Mutating a nanobody against a T2SS substrate NttA domain-containing protein

The target is a T2SS substrate NttA domain-containing protein from Pseudomonadota, possibly just one domain of it: MNVFNFGRMAGCLFLTVSIPAMANEVSREDWMNGMATALPAYFCKSDQYFRQCFNVTQIECEEMALSTTRICLAQNKNKLPAKLAMPDDGRQWGTVIGRCAGSAYGVSLHKKAVNSSKCNNADNWK

The starting nanobody (both chains numbered sequentially): QVQLQESGGGLVQAGGSLRLSCTVSGRTSGAYALGWFRQAAGKGREFVAAMAWGSDSTYHTDSVKGRFTISKDSAKNTMYLQMNSLKPEDTAVYYCAHAFFFWSVNEESDVENWGQGTQVTVSS

Here is the predicted structure of the unmutated complex.
């Protein structure tokens, strides 16, 4: 029997403090959930390649981007560290997932690709 | 467009505390990351702290670690910066910032929207 169990009713009051935000880390699960929300919204901004260069509505863009983002997150889950050091790990893995999801988006919607001088010139897109 | 409104700035003595608020309005579906920057007179705007809106995840610049705490009240669409143990070098205009990605809100060039700023002055 340890001291923590004996002080449980009084000791819980002592342990109710807010956890300080001292660590610059995020759990893999929290990071993946945030990425699933952010990446489709980013891809489907009105000025973005994935919105402008495919014959899709806003909703179709977001649905496809979410689907490919989730697939790419699942494929990389075992490679992601259990905790990501912010911001550098987040940026590194954000690039990995973004490239994977963007490639899968283009493959999935290849029949809807817009063939225009703007869309066919990589220099117009970043 | 996401719109950001800061409040809570003012004059405080060194060692004191102040809480800044940032109220978020507009198109907030998928509000992804919020943060605080500050700009001292004659200097560039520098990152202070960031928060993922969909979770409790945060990160800070080293100079405020242990002194500043970022938090939120989702019911009020408000992010807070609690500033404790204030020093004269914390004197600056503080800005609320919005970006899509939690890891990129610390980069000024990746910020999508800014608030108007609120002045914090720490006297000795």
């Amino acid at each position: 029997m340890n001291v923590f169990n004996f002080g449980r009713m009084a000791g819980c009051l002592f342990l109710t403090v807010s956890i300080p935000a001292m660590a610059n880390e995020v759990s893999r699960e929290d990071w993946m959930n945030g990425m699933a929300t952010a990446l489709p919204a980013y891809f489907c901004k009105s000025d973005q390649y994935f919105r402008q260069c495919f014959n899709v509505t806003q909703i179709e863009c977001e649905e496809m981007a979410l689907s490919t983002t989730r697939i790419c997150l699942a494929q990389n889950k075992n490679k992601l560290p259990a905790k990501l050091a912010m911001p550098d790990d987040g940026r590194q893995w954000g690039t990995v997932i973004g490239r994977c999801a963007g490639s899968a988006y283009g493959v999935s919607l290849h029949k809807k690709a817009v063939n225009s001088s703007k869309c066919n010139n990589a220099d117009n897109w970043k | 467009q996401v719109q950001l409104q800061e409040s809570g700035g003012g004059l405080v003595q060194a060692g004191g505390s102040l809480r800044l608020s940032c109220t978020v309005s507009g198109r907030t579906s998928g509000a992804y990351a919020l943060g605080w920057f500050r700009q001292a007179a004659g200097k560039g705007r520098e990152f202070v702290a960031a928060m993922a809106w969909g979770s409790d995840s945060t990160y800070h610049t080293d100079s405020v670690k242990g002194r500043f705490t970022i938090s939120k009240d989702s019911a009020k669409n408000t992010m807070y910066l609690q500033m404790n143990s204030l020093k004269p070098e914390d004197t600056a205009v503080y800005y609320c910032a919005h970006a899509f990605f939690f890891w990129s809100v610390n980069e000024e060039s990746d910020v999508e929207n800014w608030g108007q700023g609120t002045q914090v002055t720490v006297s000795s």

Every structure and effect here came from comparing computer predictions, and nothing was measured.

The first mutant, Y to E at position 59 in CDR2, was flagged as probably far looser than the starting baseline. The binder's Y59 had rested against target N24, M86 and P87, and with E there the complex could not be modelled reliably. A short, charged side chain was presumably a poor substitute for a ring lying on methionine and proline.

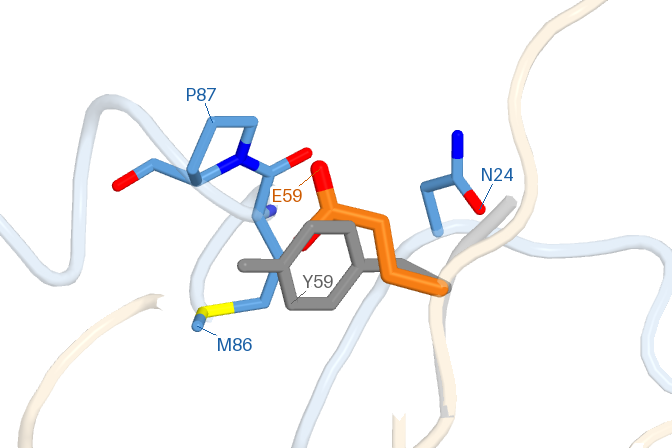
Y to E at position 59, laid onto the earlier pose near N24, M86 and P87, with the old side chain gray, the new one orange and target residues blue. These views use one predicted model apiece and draw its polar contacts as dashes; the text follows the consensus of the predictions, so the two can differ.

With F to L at position 101 in CDR3, predicted binding fell sharply. F101 had sat against a largely hydrophobic helical patch of the target, made of M35, A38, L39 and Y42, and the mutant had no convincing pose. Leucine is also greasy, so the patch may need the size or flat face of a ring.

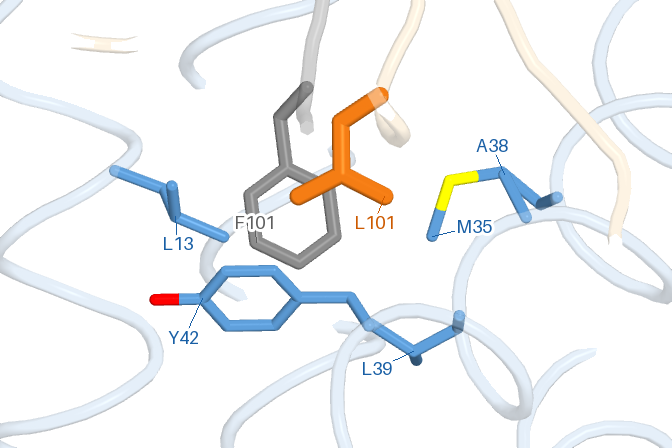
F to L at position 101, with target M35, A38, L39 and Y42.

After G to E at position 30 in CDR1, the computed affinity was higher, and this mutant became the baseline. The glycine had only grazed target T37, and the glutamate made no consistent contact with the target, so the contacts did not explain the gain.

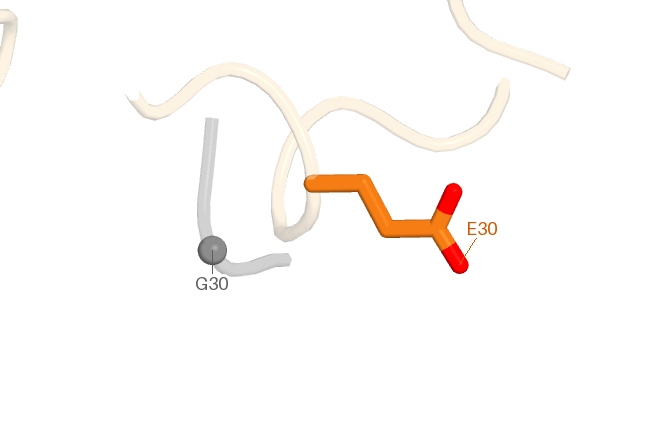
G to E at position 30, with the old binder laid onto the new pose and no target residue near enough to draw.

For F to Y at position 100 in CDR3, the prediction was a gain of affinity, and the mutation was kept. Both rings lay against target A41, Y42 and K45, while a salt bridge from binder D110 to target R91 disappeared. The added hydroxyl may suit the partly polar surroundings, though no new hydrogen bond showed up.

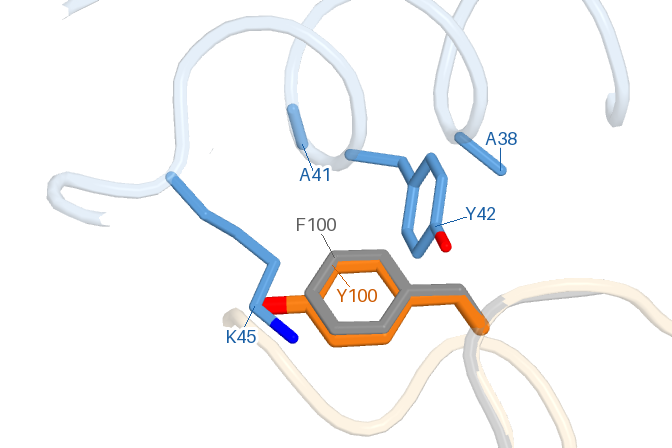
F to Y at position 100, with target A38, A41, Y42 and K45.

The binder bearing E to R at position 107 in CDR3 was predicted to stick better than the baseline, and replaced it. E107 had leaned on target R91 and formed a salt bridge with it. The arginine still leaned there, but put two positive charges close together. Arginines can stack on each other, which might soften the repulsion, but the contacts gave no clear reason for the improvement.

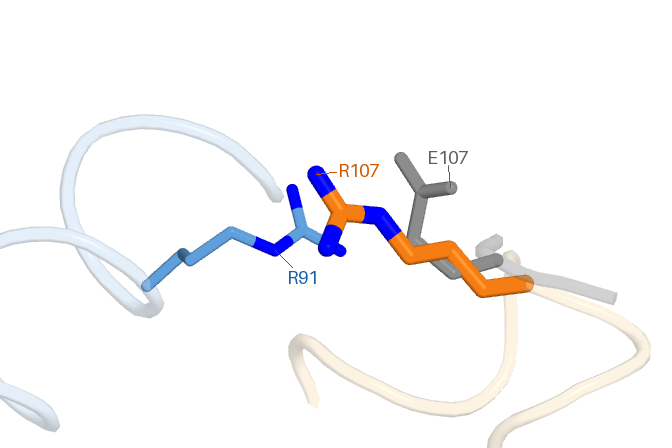
E to R at position 107, with target R91.

Changing Y to S at position 32 in CDR1 came out as probably much looser than the baseline. The tyrosine had covered target T37, A38 and A41, whereas serine had no lasting hold on the target. Binder A31 picked up contacts with T37 and A38, but apparently could not replace a ring spread over these small helix residues.

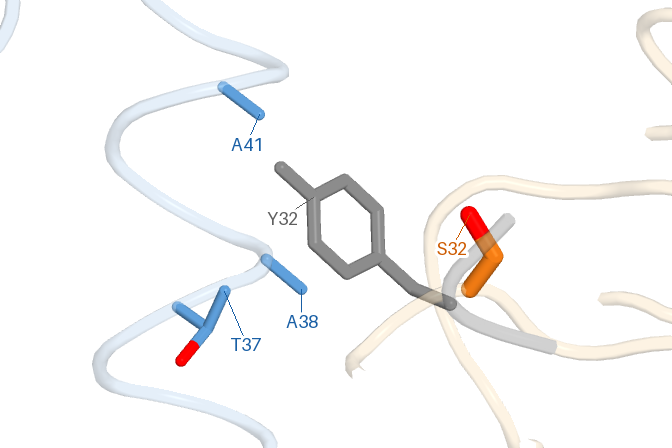
Y to S at position 32, with target T37, A38 and A41.

With F to P at position 102 in CDR3, modelled binding dropped steeply. F102 had touched target V26 and M86, and proline kept only M86. Elsewhere, binder Y59 lost target P87, while binder W53 settled against target W31, G34 and M35. Proline is smaller and constrains the backbone, so it may have both removed packing and shifted the interface.

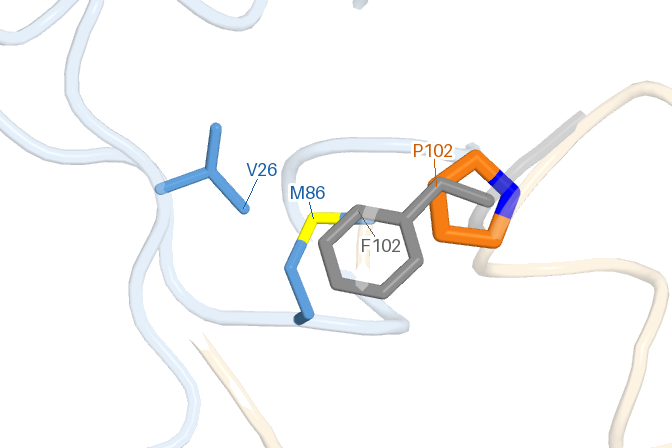
F to P at position 102, with target V26 and M86.

After W to S at position 103 in CDR3, the expected affinity was about the same, and the baseline stayed. The tryptophan had contacted target W31, M35, P87, G90, R91 and G94, with a backbone hydrogen bond to R91. Serine retained only the packing on G90 and R91. A new backbone-to-backbone hydrogen bond between binder T58 and target N24 may have compensated, or the big ring may have contributed less than its footprint suggested.

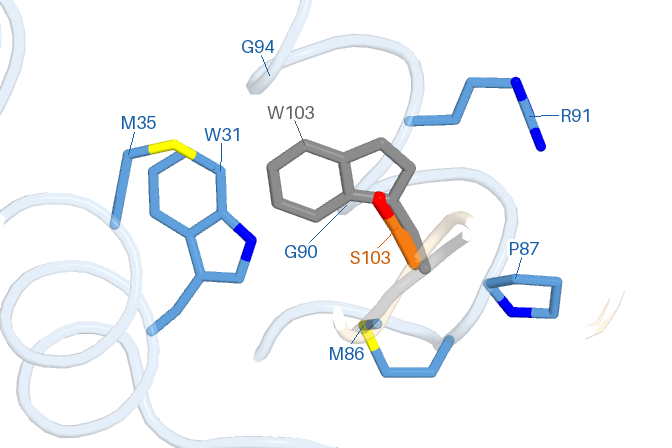
W to S at position 103, with target W31, M35, P87, G90, R91 and G94.

For Y to F at position 59, the predicted result was a large loss of affinity. Only a hydroxyl was removed from the ring that lay on target N24, M86 and P87, yet no reliable pose remained. Since glutamate had also lost the pose, this site seemed to need the whole tyrosine, although its contacts did not reveal what the hydroxyl did.

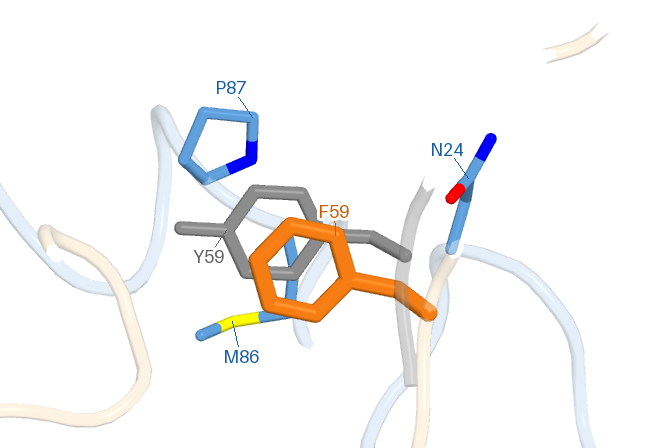
Y to F at position 59, with target N24, M86 and P87.

The mutant with S to W at position 57 in CDR2 was expected to hold the target far more weakly than the baseline. The serine had fitted against V26 on a target strand, and with tryptophan the prediction did not settle on a pose. There was probably too little room for so large a side chain.

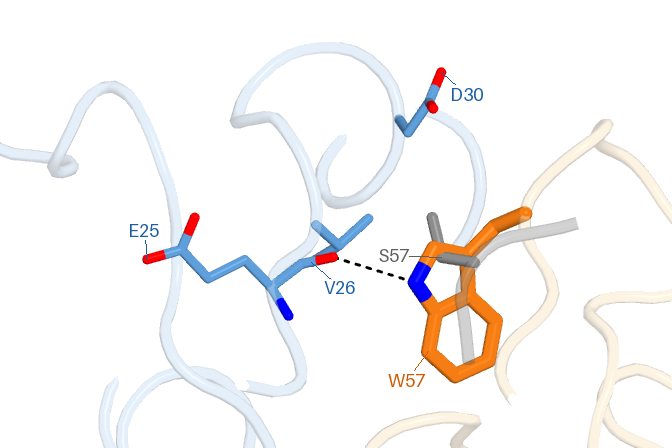
S to W at position 57, with target E25, V26 and D30.

Swapping S to I at position 55 in CDR2 was flagged as likely to be far looser than the baseline. Serine had just brushed target D30, while isoleucine packed against target V26. Binder A31 gained target T37 and binder F102 gained target W31 and G34, but binder Y32 lost T37, A38 and A41. The new hydrophobic contact seemed to come at the price of displacing a more useful one.

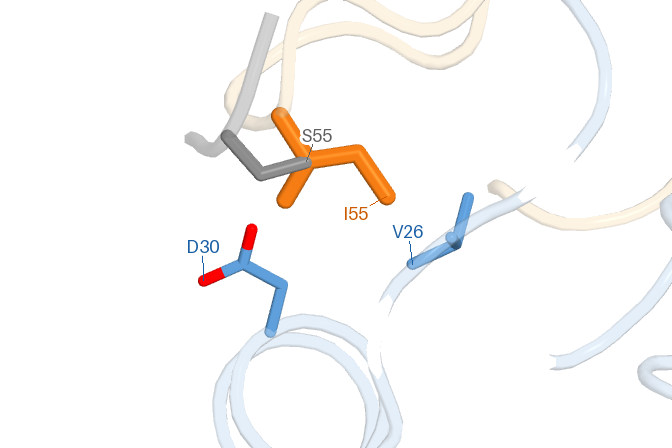
S to I at position 55, with target V26 and D30.

With Y to W at position 32, predicted binding fell. Of the tyrosine's partners on the target, T37, A38 and A41, tryptophan kept only A38. It cost less than serine had, which suggested that a ring helped here but that tyrosine's shape matched the helix better.

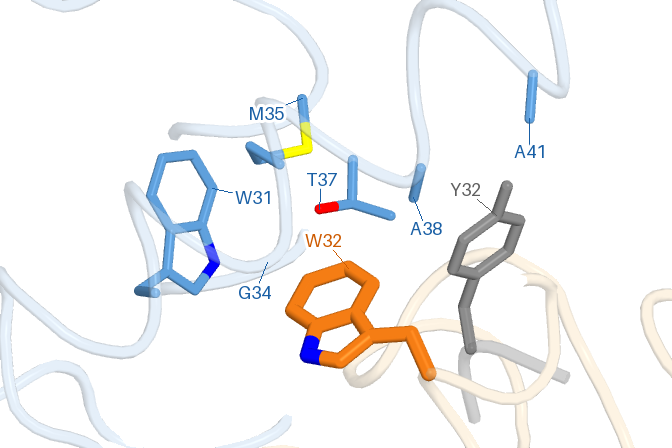
Y to W at position 32, with target W31, G34, M35, T37, A38 and A41.

After W to F at position 103 together with N to D at position 106, both in CDR3, the computed affinity was higher, and the double mutant became the baseline. F103 gave up target W31 and P87 but kept M35, G90, R91, G94 and the backbone hydrogen bond to R91. D106 stayed on target P87 and turned the asparagine's hydrogen bond with R91 into a salt bridge. That charge pairing was a plausible benefit, and position 103 had already tolerated a smaller residue, but neither mutation was tested alone.

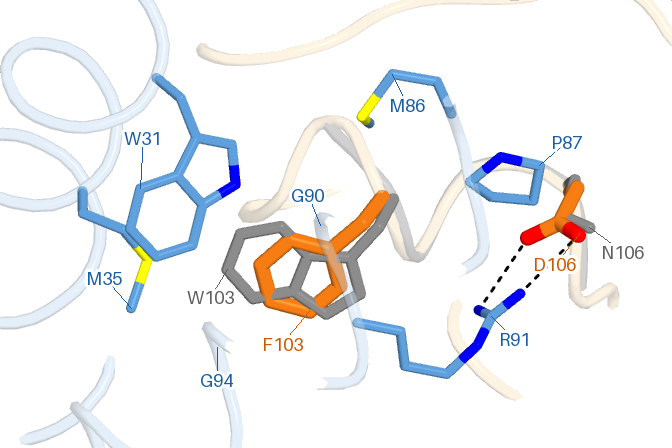
W to F at position 103 and N to D at position 106, with target W31, M35, P87, G90, R91 and G94.

For E to Y at position 112 in CDR3, the forecast was a loss of affinity. The glutamate had formed a salt bridge with target K45, which the tyrosine hardly reached. Losing the negative partner for that lysine was the likely cause.

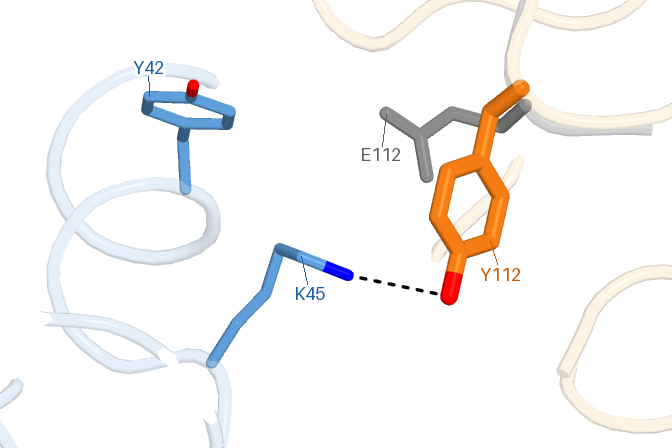
E to Y at position 112, with target Y42 and K45.

The binder carrying Y to P at position 100 and F to M at position 102 was predicted to stick far worse than the baseline. Y100 had lain on target A41, Y42 and K45, and F102 on target V26 and M86. With both rings gone, no trustworthy pose emerged. Lost packing or a proline-distorted loop could have been responsible, and the two mutations' effects could not be separated.

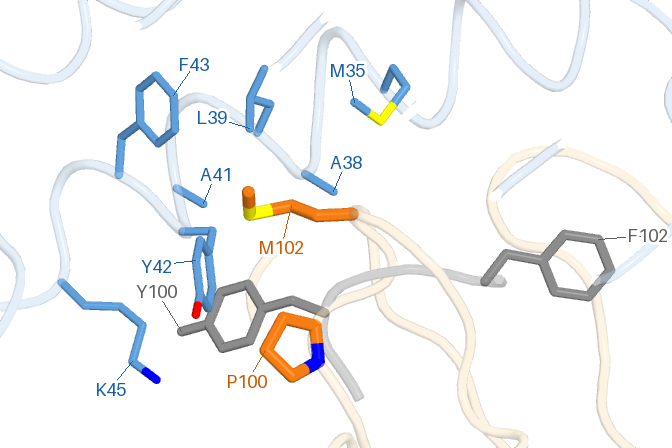
Y to P at position 100 and F to M at position 102, with target M35, A38, L39, A41, Y42, F43 and K45.

The best design overall carried G to E at position 30, F to Y at 100, W to F at 103, N to D at 106 and E to R at 107. It had a confidently modelled interface and was predicted to bind far better than the start: QVQLQESGGGLVQAGGSLRLSCTVSGRTSEAYALGWFRQAAGKGREFVAAMAWGSDSTYHTDSVKGRFTISKDSAKNTMYLQMNSLKPEDTAVYYCAHAYFFFSVDRESDVENWGQGTQVTVSS

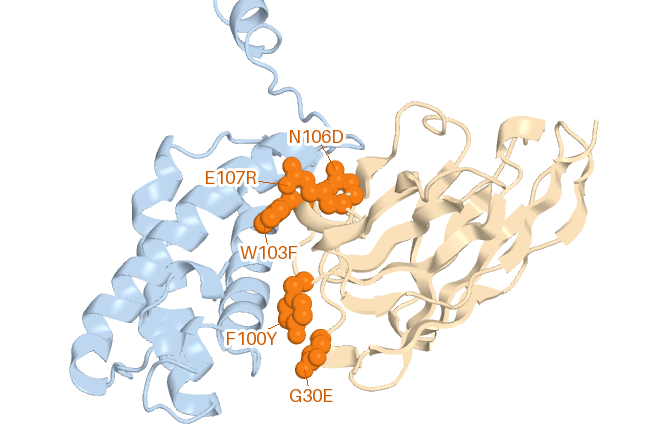
The final complex, with the target pale blue, the binder pale orange and side chains that differ from the start as orange spheres.

For this target, the predictions favored aromatic rings of particular shapes. On the binder, that meant F101 against target M35, A38, L39 and Y42, Y100 beside A41, Y42 and K45, F102 across V26 and M86, Y32 on T37 and A41, and Y59 on N24, M86 and P87. Position 103 was more forgiving, accepting serine without a clear cost and phenylalanine in the best design.

They also favored an acid at binder position 112 for target K45, and possibly one at 106 for target R91. Charge matching was not the whole story, since binder R107 was preferred right beside R91, and binder E30 helped without a steady contact. The things to avoid, by these predictions, were bulk in place of the binder's serines at 55 and 57, proline in its aromatic stretch of CDR3, and even conservative-looking swaps at 32, 59 and 101.